The starting design was an 83-residue minibinder that laid two helices against a TonB C-terminal domain-containing protein from unclassified Bacteroidota. All structures and binding outcomes here came from computational prediction, and none was measured.

Target sequence: MSMKKLFLIFLLLSSIPVNADKKPLIEDYDEVVATAKTAIQKSIEAPEGELYLFVQENKISGRFEFELTIHEKGLVATVFVKSNEGGSIQSQNKLKDFVKNIKFDFKMPKGKSYKFSYLFNFS

Starting binder sequence: MKQEIVSALKDEYEEGGELDEVADFANDMLWLMFQSAEEEGEELDEEFLDEFFEEVAPEVEEEEGGRLRRLRRRLRRILRRLQ

Here is the predicted structure of the unmutated complex.
């Protein structure tokens, strides 16, 4: 098999456009909430979860109930602190800042408010 | 007591149709007030509320003064309701 033929086959394979994945549009409230909560839970999981690592590095402790508001493009617009048991204000503020910067891998219709509560238990 | 105040405040901002940014400001100030009361060993009453807001007023940006005054009024109302 000639080197030119192998090179052409490689070029053809390299030329196939890879469709960039679009964020899926999720409109159903229950599906938005379930998907968001699953993403948060994965981020808490040891040893690789981003939130797990953040909590360890910053020594965050306490039980926090936050209400998240999610806007289109999967961004967190606000985080409302509903409760804090055993956490310092520093832990609360650091966790709040982390959660406000979560970027979910889905989008939602414009003009809808998707709010849900999540209990962060770092006891 | 704290959770009753938090819930009451949240309900007032939702009933008023307030912007999320305004509700977020109120929530941050409320938890700062809770921290201040705990650090000073003070009860969360109207006297402490007034002292806290007098202390904080010069520290906020001028554009947030209206939000601060509204929050003060709402918290005073909530405290009177809860006794």
């Amino acid at each position: 098999m000639s080197m030119k033929k192998l090179f052409l086959i490689f070029l053809l394979l390299s030329s196939i456009p890879v469709n960039a994945d679009k964020k899926p549009l999720i409109e159903d409230y229950d599906e938005v909430v379930a998907t968001a909560k699953t993403a948060i839970q994965k981020s808490i999981e040891a040893p690789e979860g981003e939130l797990y690592l953040f909590v360890q590095e910053n020594k965050i402790s306490g039980r926090f109930e936050f209400e998240l508001t999610i806007h289109e493009k999967g961004l967190v617009a606000t985080v409302f602190v509903k409760s804090n048991e055993g956490g310092s204000i520093q832990s609360q503020n650091k966790l709040k800042d982390f959660v406000k910067n979560i970027k979910f891998d889905f989008k939602m219709p414009k003009g809808k408010s998707y709010k849900f509560s999540y209990l962060f238990n770092f006891s | 007591m704290k959770q009753e105040i938090v819930s009451a405040l949240k309900d007032e901002y939702e009933e008023g149709g307030e912007l999320d940014e305004v509700a977020d400001f109120a929530n941050d100030m409320l938890w700062l007030m809770f921290q201040s009361a705990e650090e000073e060993g003070e009860e969360l009453d109207e006297e402490f509320l007034d002292e806290f807001f007098e202390e904080v007023a010069p520290e906020v940006e001028e554009e947030e003064g209206g939000r601060l005054r509204r929050l003060r009024r709402r918290l005073r109302r909530i405290l009177r309701r809860l006794q």

The binder's first helix rested on target strands around Glu67, Phe80 and Lys82. Its second ran along target residues Thr78 to Asn84 and reached helical positions including Ile89, Lys96 and Lys100. Each mutant was made from, and compared with, the best design so far, called the parent.

## Mutant 1: p.Asn27Phe

Asn27, in the binder's second helix, lay against target Phe80 and Val81 and hydrogen-bonded to the Val81 backbone. Following p.Asn27Phe, the binder was predicted to bind far more weakly. No reliable placement emerged, probably because the ring was too bulky and could not supply that hydrogen bond.

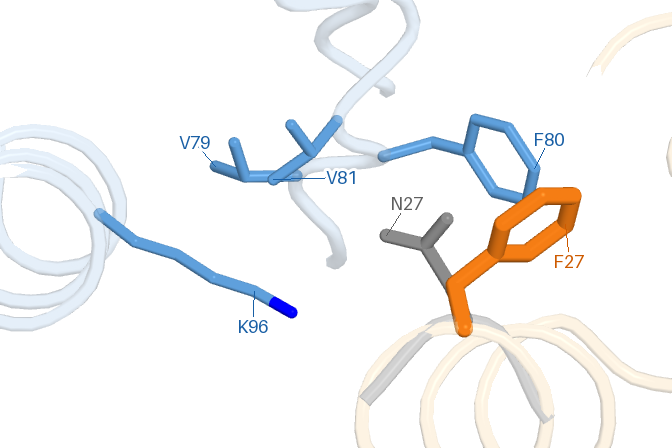
The p.Asn27Phe mutant overlaid on the parent's pose, with the old side chain gray, the new one orange, and target Val79, Phe80, Val81 and Lys96 blue. The close-ups each come from a single predicted structure, whose polar contacts are dashed; the text goes by what most predictions agree on, which may be fewer bonds.

## Mutant 2: p.Ser36Ala

Ser36, further along that helix, had no consistent target contact. With p.Ser36Ala, the binder was expected to bind about as tightly, and the parent stayed. Alanine also found no partner, suggesting that the hydroxyl mattered little.

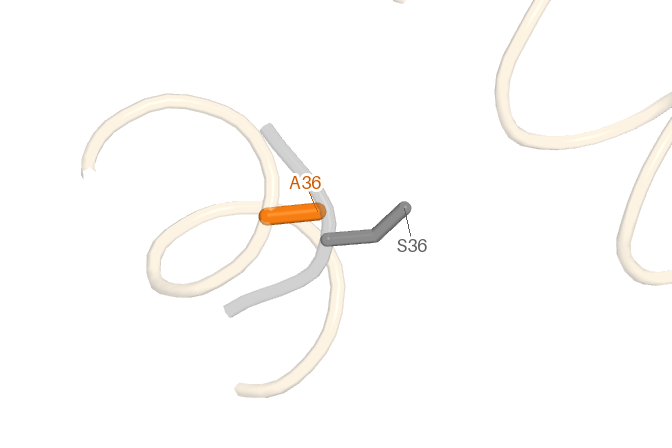
The p.Ser36Ala site, with no target residue near enough to draw.

## Mutant 3: p.Lys10Val

Lys10, in the binder's first helix, formed a salt bridge with target Glu67 and leaned on Phe80. Upon p.Lys10Val, the complex was predicted to form less readily. Its arrangement became uncertain. Lysine carries a positive charge on a long hydrocarbon stem, and valine probably fell short on both charge and reach.

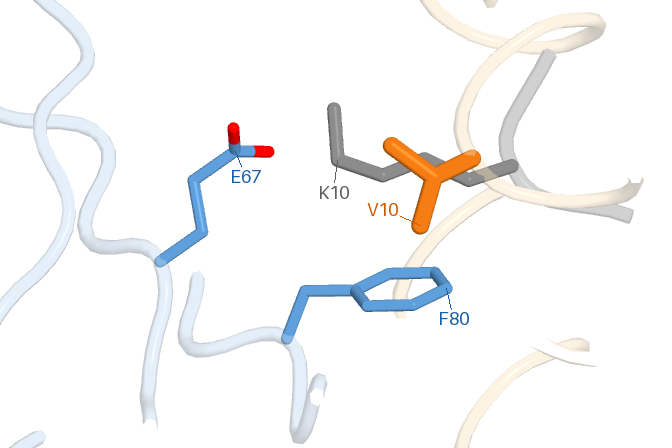
The p.Lys10Val site beside target Glu67 and Phe80.

## Mutant 4: p.Leu19Ser

Leu19 sat in a binder loop without lasting contact with the target. The p.Leu19Ser mutant was predicted to gain affinity and became the parent. Serine made no steady contact either, so contacts did not explain the gain. A small polar residue may simply have suited the loop.

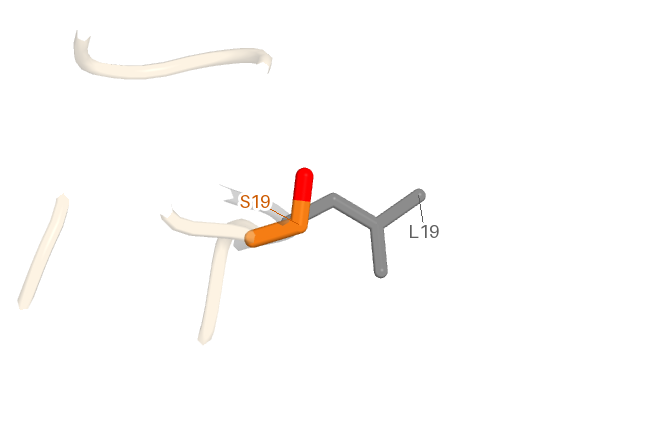
The p.Leu19Ser site, with no target residue within drawing range.

## Mutant 5: p.Gln35Asp

Gln35, in the binder's second helix, rested against target Ile89. For p.Gln35Asp, predicted affinity rose relative to the parent, and the mutation was carried forward. Aspartate, shorter and negatively charged, touched the same isoleucine, leaving no clear reason for the improvement.

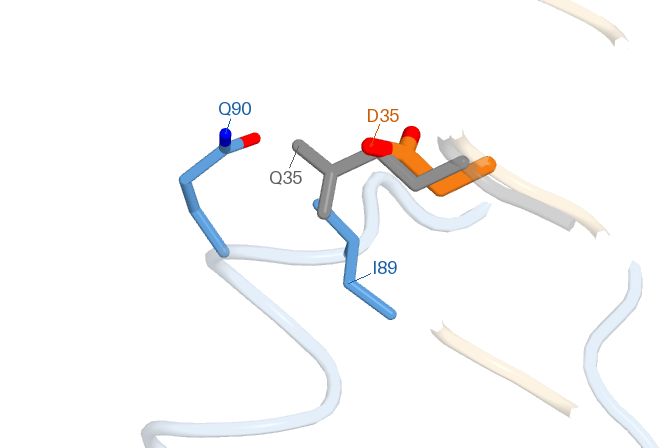
The p.Gln35Asp site beside target Ile89 and Gln90.

## Mutant 6: p.Lys10Arg

Binder Lys10 still paired with target Glu67 and lay on Phe80. In the prediction, p.Lys10Arg seemed to bind less strongly than the parent. Arginine kept both contacts but brought its charge near target Lys115. Repulsion there may have offset the salt bridge, showing how a conservative substitution can meet a new neighbor.

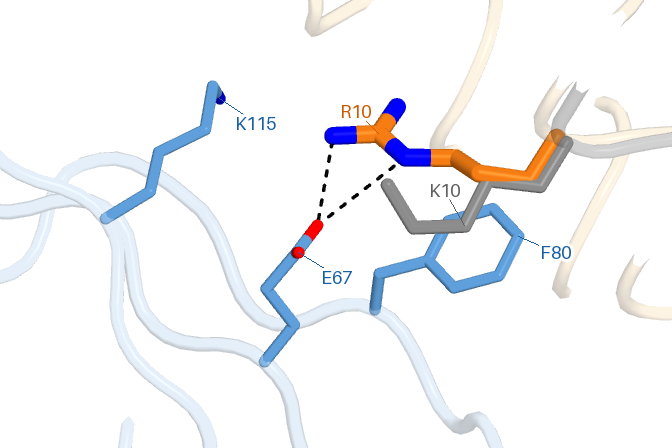
The p.Lys10Arg site with target Glu67, Phe80 and Lys115.

## Mutant 7: p.Asp24Glu

Asp24, in the binder's second helix, formed salt bridges with target Lys96 and Lys100. Following p.Asp24Glu, the binder was predicted to bind far more strongly, and this mutant became the parent.

Glutamate kept both bridges, packed against target Thr78 and Lys96, and hydrogen-bonded to the Val79 backbone. Elsewhere, binder Gln3 gained a hydrogen bond to the backbone of target Lys82, and binder Glu21 settled against target Thr78. The extra methylene probably let the carboxylate reach the strand without leaving the lysines.

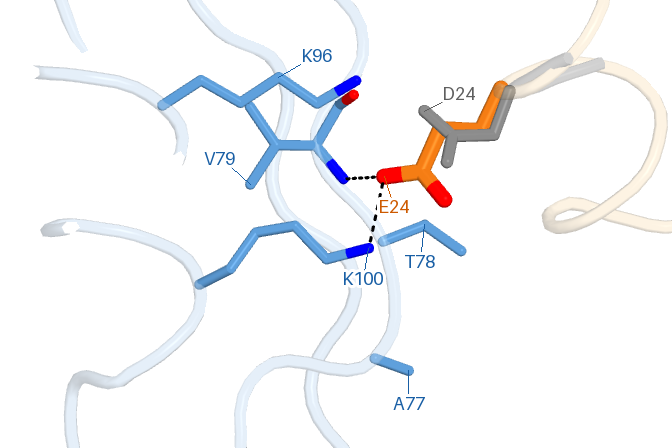
The p.Asp24Glu site with target Ala77, Thr78, Val79, Lys96 and Lys100.

## Mutant 8: p.Lys10Leu

Binder Lys10 offered charge to target Glu67 and nonpolar surface to Phe80. With p.Lys10Leu, the binder was expected to bind less tightly. Leucine preserved the packing but lost the salt bridge, and binder Gln3 lost its bond to target Lys82. Together with valine and arginine, this suggested a need for a well-placed positive charge.

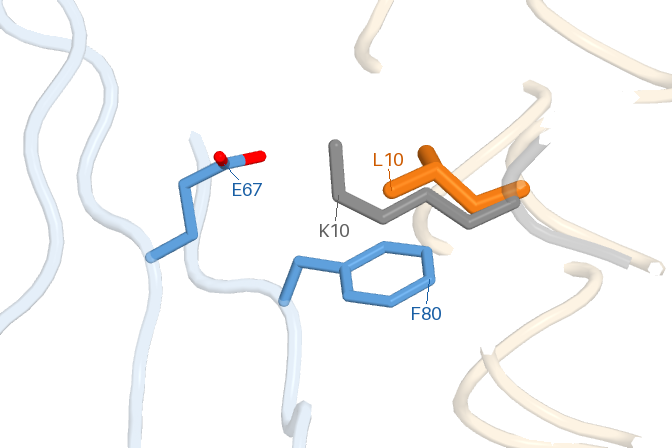
The p.Lys10Leu site beside target Glu67 and Phe80.

## Mutant 9: p.Val6Pro

Val6, in the binder's first helix, nestled against target Phe80 and Lys82. Upon p.Val6Pro, the complex was predicted to form far less readily. The binder could not be placed with confidence. Proline lacks the backbone amide hydrogen that helices rely on, so it likely distorted this one.

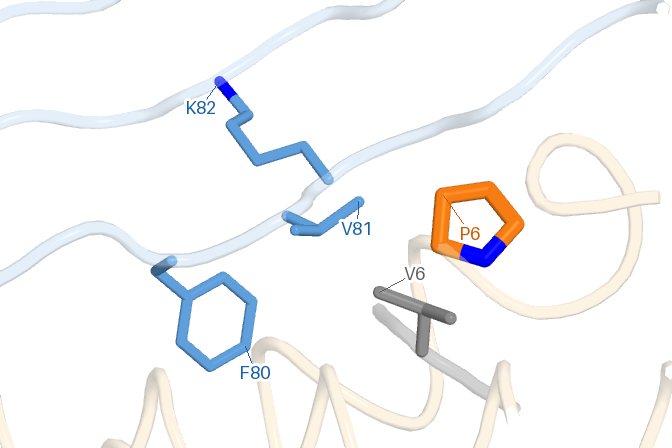
The p.Val6Pro mutant overlaid on the parent's pose, near target Phe80, Val81 and Lys82.

## Mutant 10: p.Val6Ile

The same binder valine, against target Phe80 and Lys82, was next enlarged by one carbon. The p.Val6Ile mutant was predicted to keep roughly the parent's affinity and was not adopted. Isoleucine touched the same residues, so the site apparently accepted extra bulk without rewarding it.

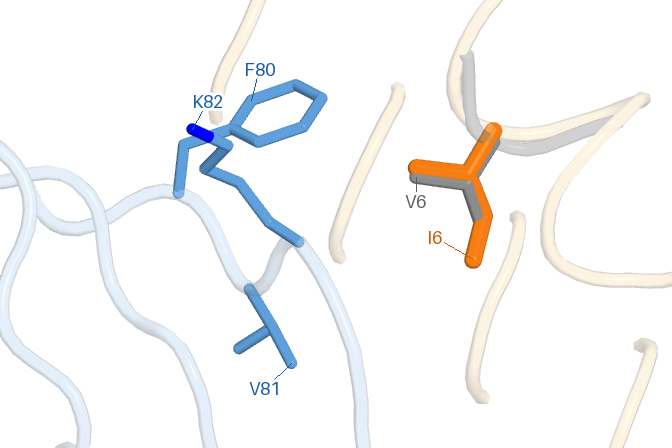
The p.Val6Ile site with target Phe80, Val81 and Lys82.

## Mutant 11: p.Ala23Arg

Ala23, in the binder's second helix, only grazed target Phe80. For p.Ala23Arg, computed affinity fell steeply relative to the parent. No dependable pose was found. Arginine may have lacked room or been repelled by target Lys115, since even a lightly touching residue can occupy a tight space.

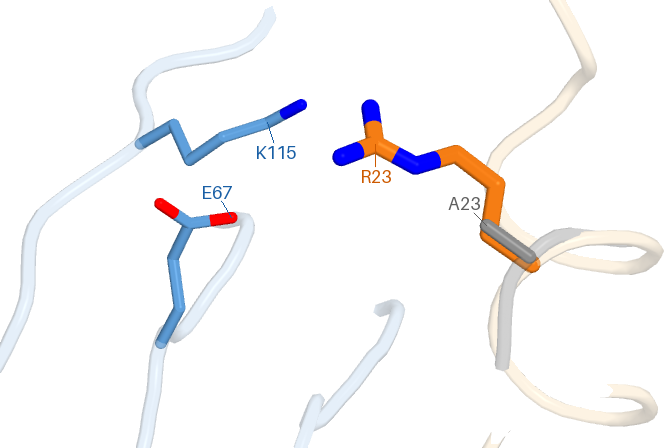
The p.Ala23Arg mutant overlaid on the parent's pose, near target Glu67 and Lys115.

## Mutant 12: p.Ser7Asp

Ser7, in the binder's first helix, had no regular partner on the target. As modelled, p.Ser7Asp seemed to bind about as strongly as the parent, which was retained. Aspartate likewise made no stable contact, which probably explained the indifference to its charge.

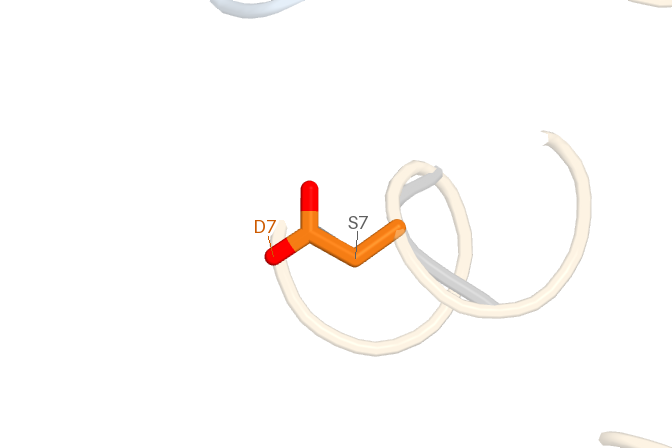
The p.Ser7Asp site, with no target residue close enough to show.

## Mutant 13: p.Glu24Pro

Binder Glu24 engaged target Thr78, the Val79 backbone, Lys96 and Lys100. Following p.Glu24Pro, the binder was predicted to bind far more weakly. Proline kept only the Thr78 contact. Binder Asp20 and Glu21 also came away from that threonine, and binder Gln3 lost its backbone partner. Losing the carboxylate and straining the helix probably both contributed.

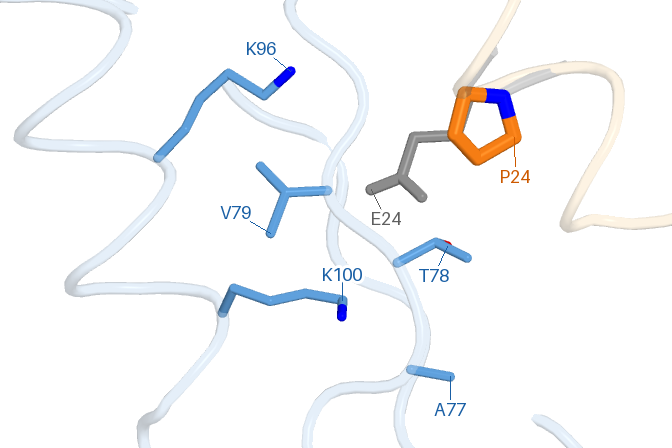
The p.Glu24Pro site with target Ala77, Thr78, Val79, Lys96 and Lys100.

## Mutant 14: p.Asn27Val

Binder Asn27 still touched target Phe80 and Val81 and bonded to the latter's backbone. With p.Asn27Val, the binder was expected to bind far less tightly. As with phenylalanine, its position was unresolved. That both small and large nonpolar residues fared badly pointed to the missing hydrogen bond more than to size.

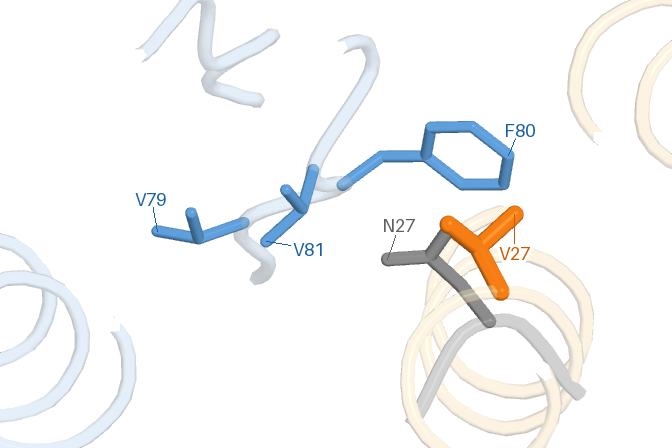
The p.Asn27Val mutant overlaid on the parent's pose, near target Val79, Phe80 and Val81.

## Mutant 15: p.Gln3Leu

Gln3, early in the binder's first helix, hydrogen-bonded to the backbone of target Lys82. Upon p.Gln3Leu, the complex was predicted to form about as readily, and glutamine stayed. Leucine instead lay against target Ser83, so the bond appeared dispensable or replaceable by packing.

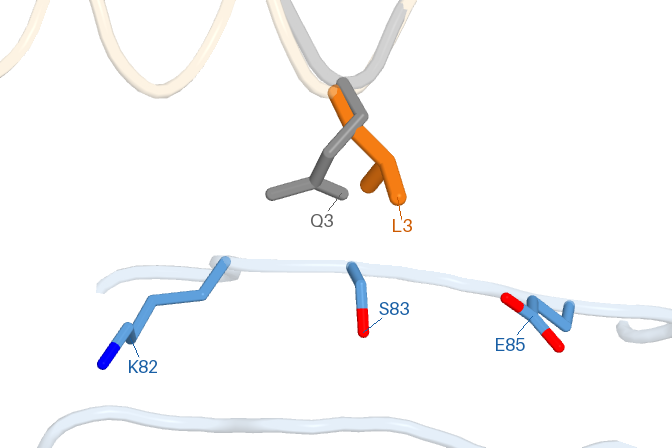
The p.Gln3Leu site with target Lys82, Ser83 and Glu85.

## Mutant 16: p.Asp20Thr

Asp20, in the binder's second helix, touched target Thr78 and formed a salt bridge with Lys115. The p.Asp20Thr mutant was predicted to keep about the same affinity, leaving the parent unchanged. Threonine held the packing and traded the bridge for a hydrogen bond to target Thr78, apparently an even exchange.

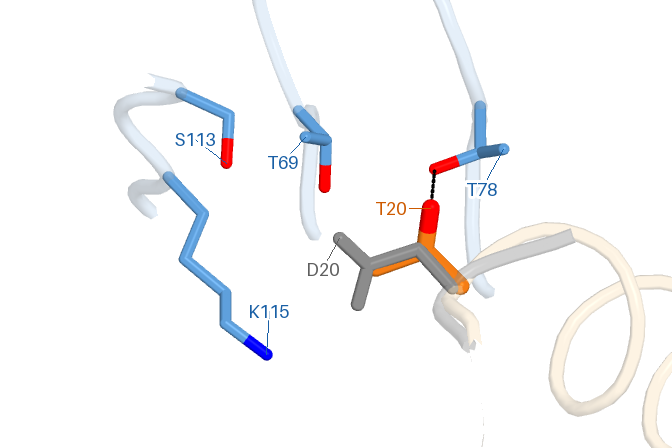
The p.Asp20Thr site with target Thr69, Thr78, Ser113 and Lys115.

## Mutant 17: p.Gln3Tyr

Binder Gln3, bonded to the target's Lys82 backbone, was replaced with an aromatic residue. For p.Gln3Tyr, predicted affinity stayed about level, and the parent was kept. Tyrosine lay against target Ser83 and Glu85 and hydrogen-bonded to the Asn84 backbone. This position seemed to allow several comparable arrangements.

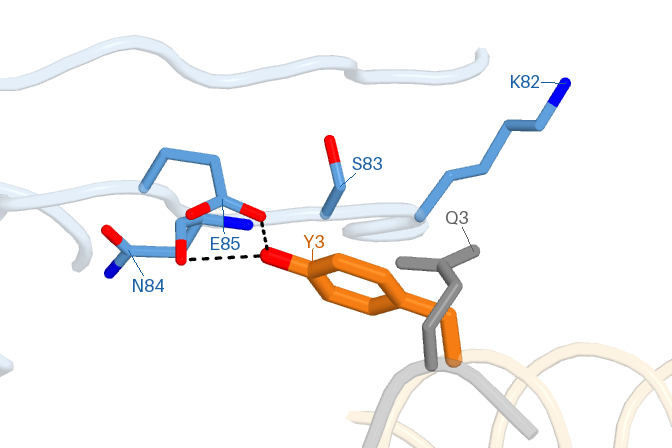
The p.Gln3Tyr site with target Lys82, Ser83, Asn84 and Glu85.

## The final design

The best design was mutant 7, combining p.Leu19Ser, p.Gln35Asp and p.Asp24Glu. It was predicted to bind far better than the starting design, with a confidently modelled interface.

Final binder sequence: MKQEIVSALKDEYEEGGESDEVAEFANDMLWLMFDSAEEEGEELDEEFLDEFFEEVAPEVEEEEGGRLRRLRRRLRRILRRLQ

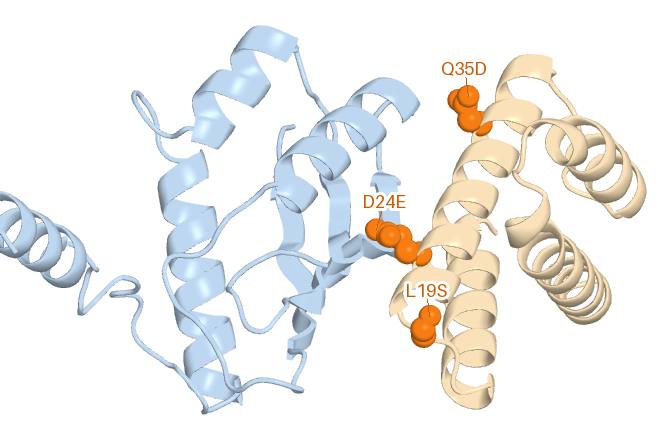
The whole final complex, with the target pale blue, the binder pale orange and the side chains changed from the start as orange spheres.

The predictions favored a binder that hydrogen-bonded to the target's strand backbone while pairing with nearby charges. That meant glutamate at binder position 24, long enough to reach target Val79 as well as Lys96 and Lys100, and asparagine at 27 for target Val81. Lysine suited position 10, beside target Glu67 and Phe80, while valine or isoleucine served at 6. Binder Trp31 and Asp28 also contacted the target, around Val81 and at Lys96 respectively, but were never varied.

Serine at binder position 19 and aspartate at 35 were favored for unclear reasons, and positions 3, 7, 20 and 36 tolerated the substitutions tried. The predictions argued against proline at helical positions 6 and 24, nonpolar residues at 27, a bulky positive residue in place of alanine at 23, and removing the charge at 10 or shifting it toward target Lys115.